Client: The target is a glutaredoxin-like protein from Unionidae: MISLNQFRVLLAPLSFRLKTPAGLCSNDHCVRRLQLLMQMSTNSADKPLPKLFMFTKPQCGLCEEAKEVLKPYQHRFHFEEVNILLPENKEWFEKYRYEIPVFHFEGEFLMKYCVNTKVLETALKEYETFPL

The starting binder is: SFEIDINKKDVKNLEDAADKIVEALRKQGYTVEVKEEEQDGELIIPLFVKRKGEDEPEKVIIKEAEDGEIRIYEL

Here is the predicted structure of the unmutated complex.
């Protein structure tokens, strides 16, 4: 059974990356340059880790449990907590106060309440296999 | 923080646990509404819980943990 969240993740990465021009260059040097340009990065050795944001607050037991589930994956993403109780995060408080923890992956909603490891693994693999 | 006294041997599953938790909260004078949410692959039941005289509810998540234990989280 596939949830709307899993569909959202699968559709967004695929539709954004569907058209890589194959065979644009015929020699090895030209192919390497094209691959670097299509990855939109500074170089192939420095692809940044994807960003995973967790919207949270102090004294959130469910958020702490979710972080425990994330531990085996922490080397595969840059993790940032967003405290929704801070004044600068009032928009996030209004949106997510009853939904925490909420996870955004590369700026897009991924999952809420609990870490769904299948959803997370799919998102990580899609990011990690996308050419630089 | 909520205090709930439920005998584990009387709980058959997550839904039964939630029913008993809701009943216990209502006996203590809380207004409880079960929030209908679709949560793929997760064993959770969300509740909105309001104390008498309070305008804003709290949200509670009833979850079956990986060890099979029922846990209650306040958001």
């Amino acid at each position: 059974m596939i949830s709307l969240n899993q569909f959202r993740v699968l559709l967004a990465p695929l539709s954004f990356r569907l058209k890589t021009p194959a065979g644009l260059c015929s020699n090895d040097h030209c192919v390497r340059r094209l691959q670097l340009l299509m990855q939109m990065s500074t170089n192939s050795a420095d692809k940044p880790l994807p960003k995973l944001f967790m919207f949270t607050k102090p004294q959130c037991g469910l958020c702490e449990e979710a972080k425990e589930v994330l531990k085996p994956y922490q080397h595969r993403f840059h993790f940032e907590e967003v405290n929704i109780l801070l004044p600068e995060n009032k928009e996030w408080f209004e949106k997510y106060r009853y939904e925490i923890p909420v996870f955004h992956f590369e700026g897009e909603f991924l999952m809420k309440y609990c870490v769904n490891t299948k959803v997370l693994e799919t998102a990580l693999k899609e990011y990690e296999t996308f050419p630089l | 923080s909520f205090e709930i006294d439920i005998n584990k041997k009387d709980v058959k599953n997550l839904e039964d646990a939630a029913d008993k938790i809701v009943e216990a909260l209502r006996k203590q004078g809380y207004t409880v509404e079960v929030k209908e949410e679709e949560q793929d692959g997760e064993l959770i039941i969300p509740l909105f819980v309001k104390r008498k005289g309070e305008d804003e509810p709290e949200k509670v998540i009833i979850k079956e943990a990986e060890d099979g234990e029922i846990r209650i989280y306040e958001l």

Consultant: All structures and binding outcomes here come from a prediction model, not from measurement.

Client: What happens in the first round, with the binder mutations Asp40Glu and Lys63Ser?

Consultant: Predicted binding is weaker, and the model cannot place the binder reliably. Loop residue Asp40 only grazes the target's Asn116, whereas strand residue Lys63 forms a salt bridge with the target's Glu65 and rests against its Cys114. Serine is uncharged and probably too short for either job, though the two mutations cannot be judged separately.

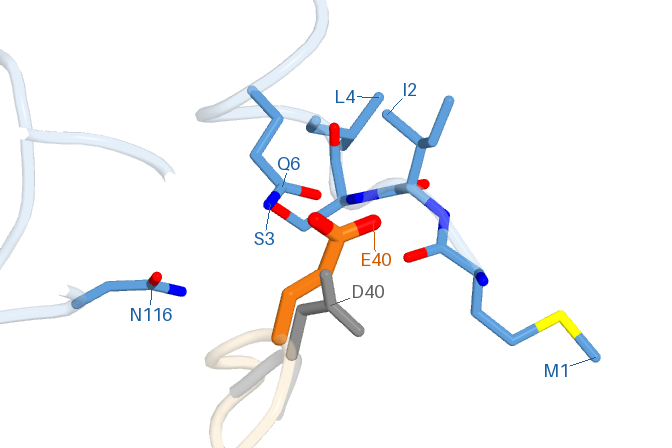
Asp40Glu is overlaid on the earlier pose near the target's Gln6 and Asn116, with the old side chain gray, the new one orange and target residues blue. In every panel, a dashed line is a polar contact in that particular model; the discussion ignores those that don't recur across predictions.

Client: The starting design remains the incumbent, then. What about Tyr73Val?

Consultant: It brings a large predicted loss. From its strand, the binder's Tyr73 lies against Gly61 and Leu62 in a target helix and hydrogen-bonds to Glu65. Valine yields no dependable pose, plausibly because it lacks both the broad ring and the hydroxyl.

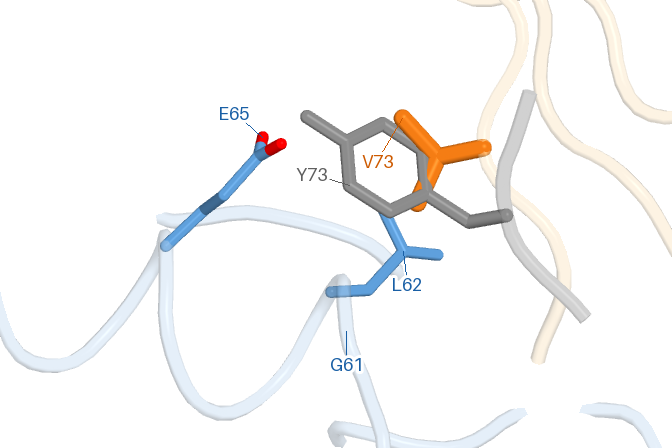
Tyr73Val is shown beside the target's Gly61, Leu62 and Glu65.

Client: And Asp40Asn on its own?

Consultant: Predicted binding is essentially unchanged, so the incumbent stays. Asn40 makes a backbone hydrogen bond with the target's Asn116, but neither that nor removing the charge seems to matter much at this peripheral position.

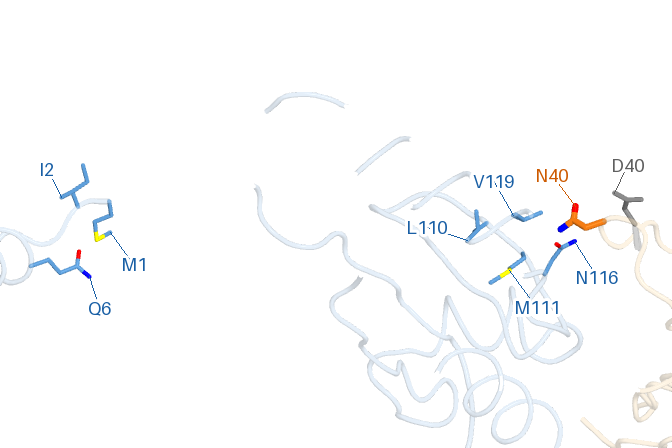
Asp40Asn is shown with target residues including Met111, Asn116 and Val119.

Client: How do Phe48Ser and Lys63Ile fare together?

Consultant: They are predicted to destabilize the complex greatly, leaving its geometry uncertain. The binder's Phe48, on a strand, presses against the target's Tyr98, and serine offers little surface in its place. Isoleucine cannot reproduce Lys63's salt bridge to the target's Glu65. Either change could be responsible.

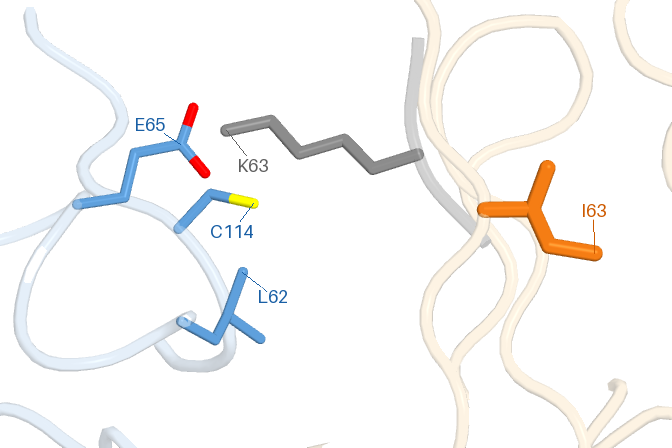
Lys63Ile is superimposed on the earlier pose by the target's Leu62, Glu65 and Cys114.

Client: What of Glu56Lys with Leu75Met?

Consultant: The pair is computed to be very unfavorable, with no trustworthy pose. In a binder loop, Glu56 pairs with the target's Arg97, so lysine could turn attraction into repulsion. Leu75, the binder's C-terminal residue, nestles against the target's Leu62 and Tyr113 and makes a backbone hydrogen bond with its Lys57. Methionine remains hydrophobic, making the charge reversal the likelier cause, though it is not isolated.

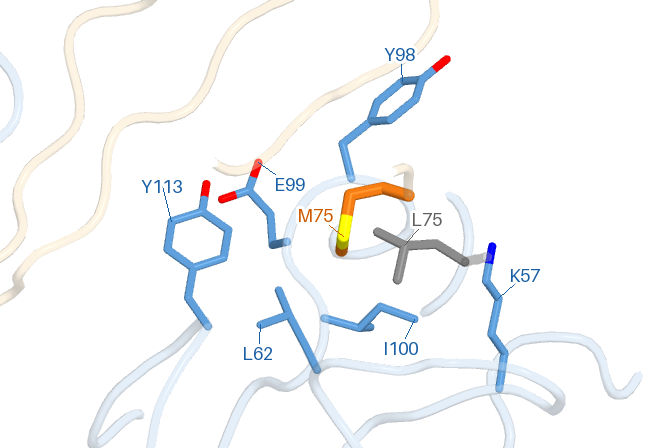
Leu75Met appears among the target's Lys57, Leu62, Ile100 and Tyr113.

Client: Suppose the only mutation is Leu75Gln?

Consultant: The binder is less likely to bind, by the model. Gln75 keeps the bond with the target's Lys57 and adds one to its Ile100 backbone, while a shift in pose lets the binder's Lys59 pair with the target's Glu99. However, the packing against Leu62 and Tyr113 disappears, and the polar gains apparently do not make up for it.

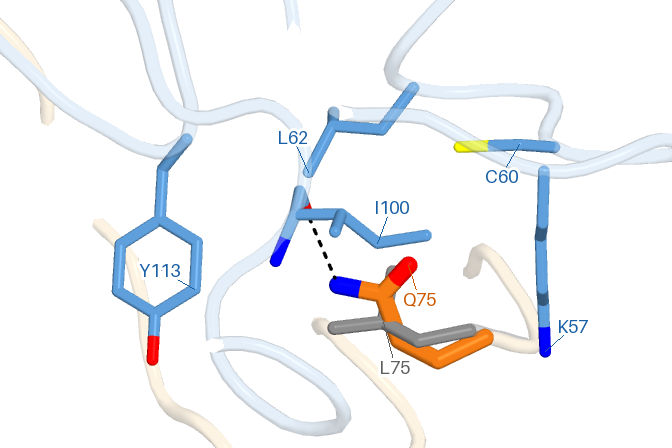
Leu75Gln is shown by the target's Lys57, Leu62, Ile100 and Tyr113, with the old binder overlaid on the new pose.

Client: What does Ile44Val do?

Consultant: It is computed to be about neutral and is not kept. Both side chains reach from a binder strand to the target's Tyr113, so isoleucine's extra carbon seems dispensable.

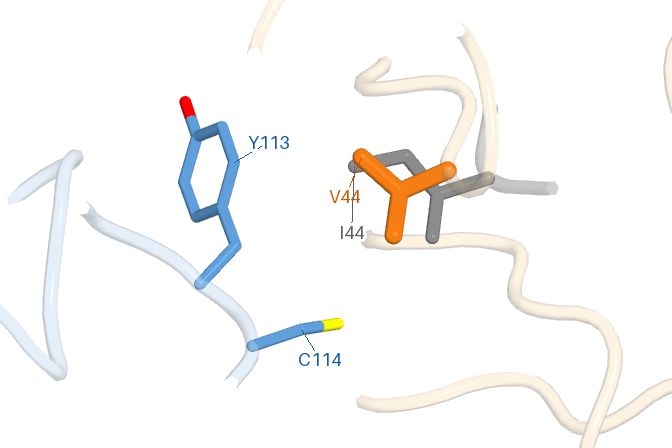
Ile44Val is shown next to the target's Tyr113 and Cys114.

Client: And Tyr73Thr?

Consultant: Predicted binding is much weaker, and no clear pose emerges. Threonine has a hydroxyl, but is probably too short to reach the target's Glu65 or cover Gly61 and Leu62 as tyrosine does. Like valine, it also lacks the ring.

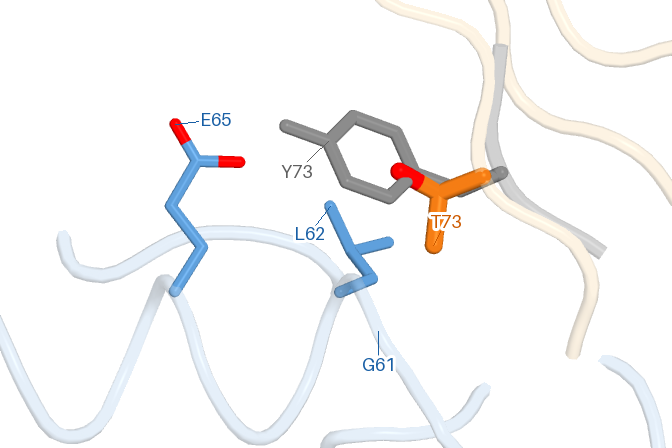
Tyr73Thr is placed on the earlier pose beside the target's Gly61, Leu62 and Glu65.

Client: What if Glu42Lys accompanies Leu75Gln?

Consultant: The result is a large predicted loss, without a reliable pose. Loop residue Glu42 sits against the target's Cys114, and Leu75 supplies the hydrophobic packing already described. Leu75Gln alone costs less, suggesting that lysine at 42 adds harm in this combination. The contacts do not reveal why.

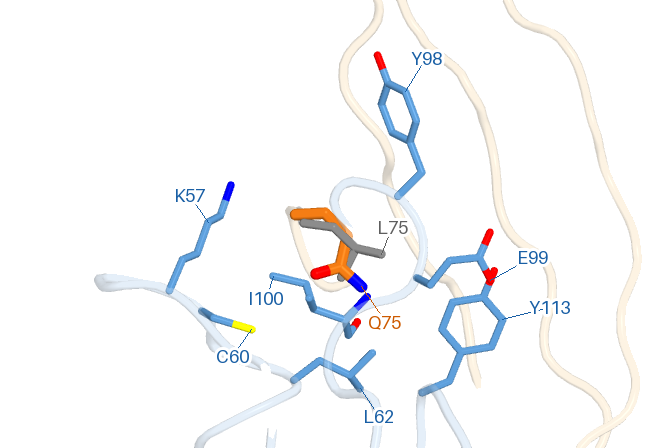
Leu75Gln is overlaid on the earlier pose among the target's Lys57, Leu62, Ile100 and Tyr113.

Client: How about Ile44Leu with Lys59Ala?

Consultant: This brings a large predicted gain, and the design carrying both becomes the incumbent. Leu44 touches the target's Cys114 as well as Tyr113. Strand residue Lys59 hydrogen-bonds to the target's Tyr113 and the backbone of Tyr98; alanine gives up both bonds but still rests on Tyr98.

The binder's Pro57 also loses its backbone bond with Tyr98. In exchange, its Lys35 bonds to Tyr113, its Pro46 packs against that ring, and its Tyr73 packs against the target's Glu65. Removing the long lysine may let the surfaces settle together differently, but this round cannot divide the credit.

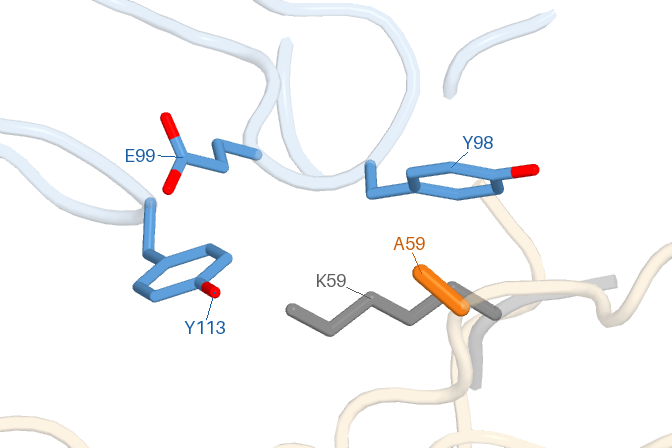
Lys59Ala is shown facing the target's Tyr98, Glu99 and Tyr113.

Client: On that incumbent, what does Leu75Asp do?

Consultant: It is predicted to destabilize the complex severely, and the binder's placement becomes uncertain. Leu75 now fits among the target's Leu62, Glu99, Ile100 and Tyr113. Aspartate would put a negative charge in largely hydrophobic surroundings and close to Glu99, both plausible penalties.

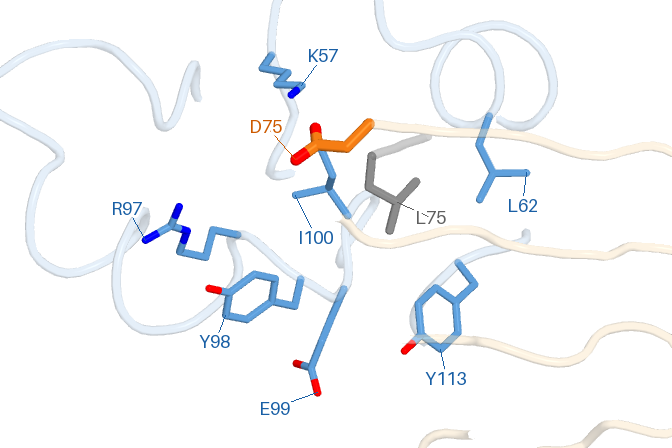
Leu75Asp is superimposed on the earlier pose near the target's Leu62, Glu99, Ile100 and Tyr113.

Client: And Glu37Ile with Leu75Phe?

Consultant: By the model, this binder is far less likely to bind, and it adopts a different pose. Loop residue Glu37, despite lying near the target's like-charged Glu99, forms a salt bridge with its Lys112 and a hydrogen bond with its Tyr113. Isoleucine retains only packing on Tyr113. Phe75 reaches the target's Tyr98 but leaves Leu62 and Ile100. Lost polar contacts, an oversized ring or both could explain it.

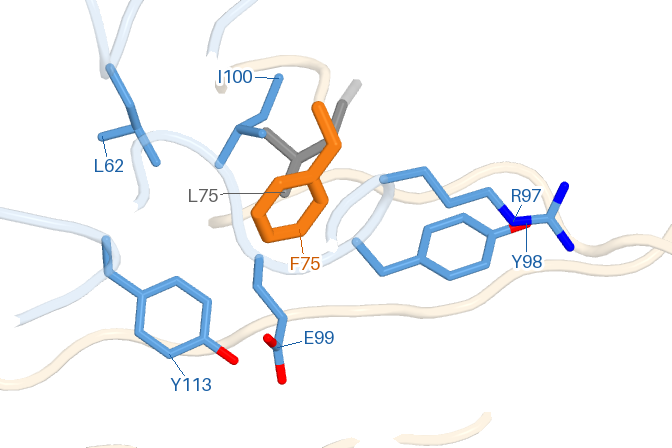
Leu75Phe appears by the target's Leu62, Tyr98, Ile100 and Tyr113, with the old binder laid over the new pose.

Client: What comes of Pro46Thr and Ala59Trp?

Consultant: They are computed to be strongly unfavorable, with no convincing pose. The binder's Pro46, in a strand, lies on the target's Tyr113, and Ala59 on its Tyr98. Tryptophan may crowd that space, and threonine may fit the ring less well, but their effects are entangled.

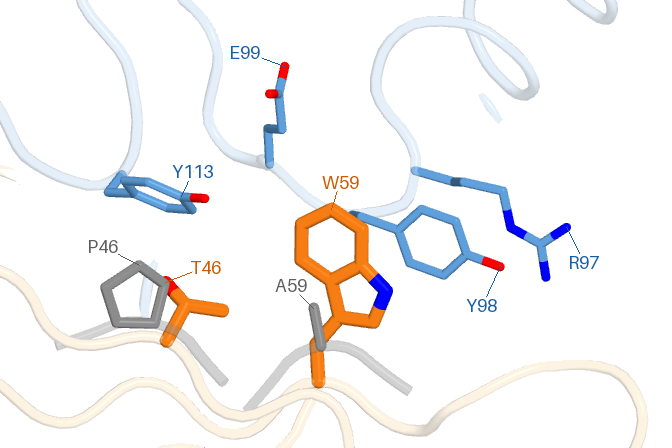
Ala59Trp and Pro46Thr are overlaid on the earlier pose near the target's Tyr98 and Tyr113.

Client: What about Glu42Met?

Consultant: Predicted binding is stronger, so Met42 joins Leu44 and Ala59 in the incumbent. Glu42 hydrogen-bonds to the target's Asn116 in the preceding design, whereas methionine merely brushes its Tyr113. The pose shifts, and the binder's Leu75 loses touch with Tyr113. These contacts do not account for the gain.

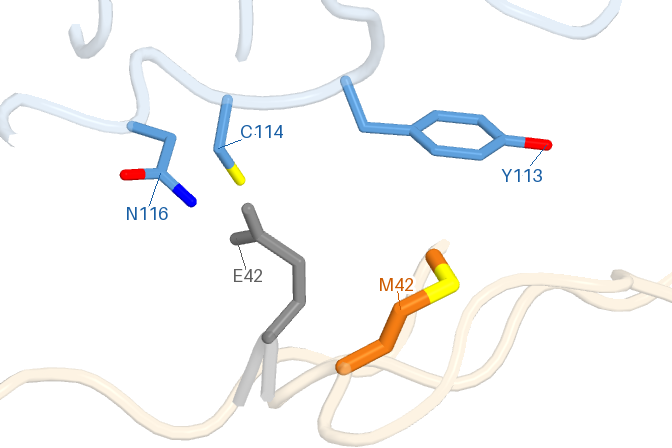
Glu42Met is shown near the target's Tyr113, Cys114 and Asn116.

Client: What happens if Ala59Lys restores the original residue?

Consultant: There is a large predicted loss. Lys59 recovers its hydrogen bonds to the target's Tyr98 backbone and Tyr113. As the pose shifts, the binder's Pro57 again bonds to Tyr98 and its Leu75 again meets Tyr113. But the binder's Lys35 loses its salt bridge to the target's Glu99 and its bond to Tyr113, even as it escapes the like-charged Lys112.

This single mutation shows that the model prefers alanine here, perhaps because a small residue leaves room for Lys35 to engage. Restoring hydrogen bonds need not improve an interface.

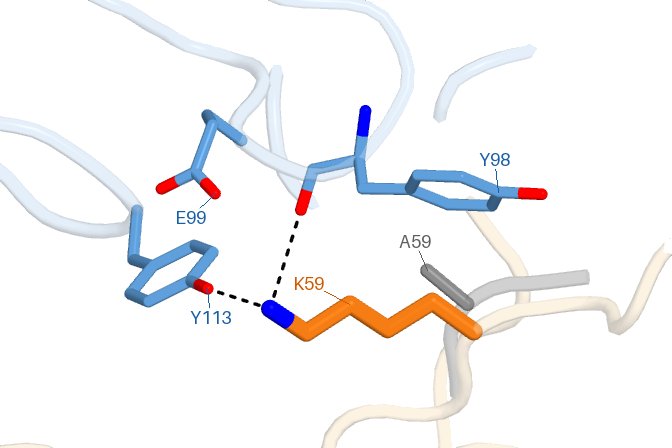
Ala59Lys is shown against the target's Tyr98, Glu99 and Tyr113.

Client: And Asp40Gln with Tyr73Trp?

Consultant: Predicted binding is far weaker. Asp40 has no consistent target contact, and glutamine only skims the target's Asn116. Trp73 still covers the target's Gly61, Leu62 and Glu65, but lacks tyrosine's hydrogen bond to Glu65.

In the shifted pose, the binder's Arg71 and Lys35 lose their salt bridges to the target's Glu65 and Glu99, respectively. Added contacts with the target's Tyr98, Tyr113 and Cys114 apparently do not compensate. Position 73 is the likelier cause, though it is not isolated.

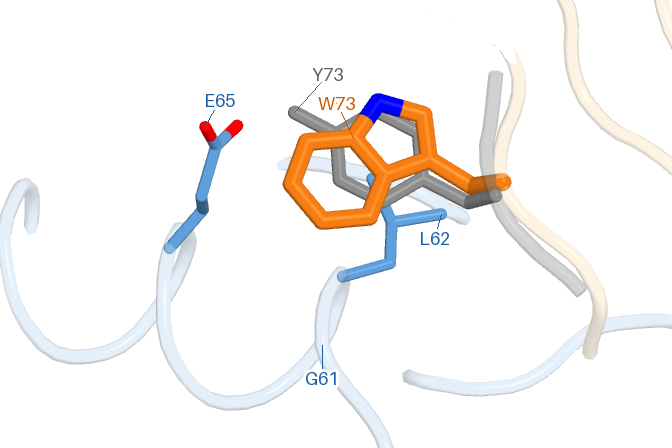
Tyr73Trp is shown beside the target's Gly61, Leu62 and Glu65.

Client: Which design comes out best overall?

Consultant: The one carrying Glu42Met, Ile44Leu and Lys59Ala. Its predicted binding is much stronger than the starting design's, and its interface is modelled with confidence: SFEIDINKKDVKNLEDAADKIVEALRKQGYTVEVKEEEQDGMLLIPLFVKRKGEDEPEAVIIKEAEDGEIRIYEL

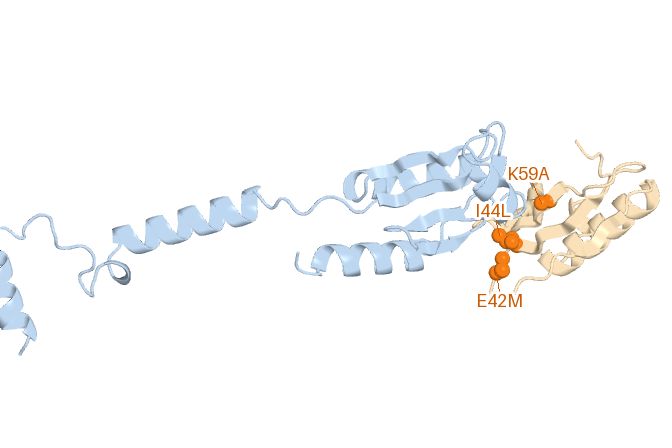
The final complex has the target in pale blue, the binder in pale orange and the side chains that differ from the start as orange spheres.

Client: So what does this target want from a binder?

Consultant: The predictions favor close packing on the target's Tyr98, Tyr113 and Leu62. On the binder, Phe48, Pro57 and a small Ala59 meet Tyr98, while Leu44, Pro46 and Ile61 meet Tyr113. Position 73 does best with tyrosine, combining a ring over the target helix with a bond to Glu65. Position 75 does best with leucine, against Leu62 and Ile100. Methionine is preferred to glutamate at 42, for unclear reasons.

Complementary charges surround this packing, although their individual contributions are untested. The binder's Lys63 and Arg71 pair with the target's Glu65, Glu56 with Arg97, Glu37 with Lys112, and Lys35 with Glu99.

The predictions argue against short side chains at 73, polar or acidic ones at 75, and lysine at 59. With less certainty, since they come paired with other mutations, they also discourage tryptophan at 59 or 73 and breaking those salt bridges.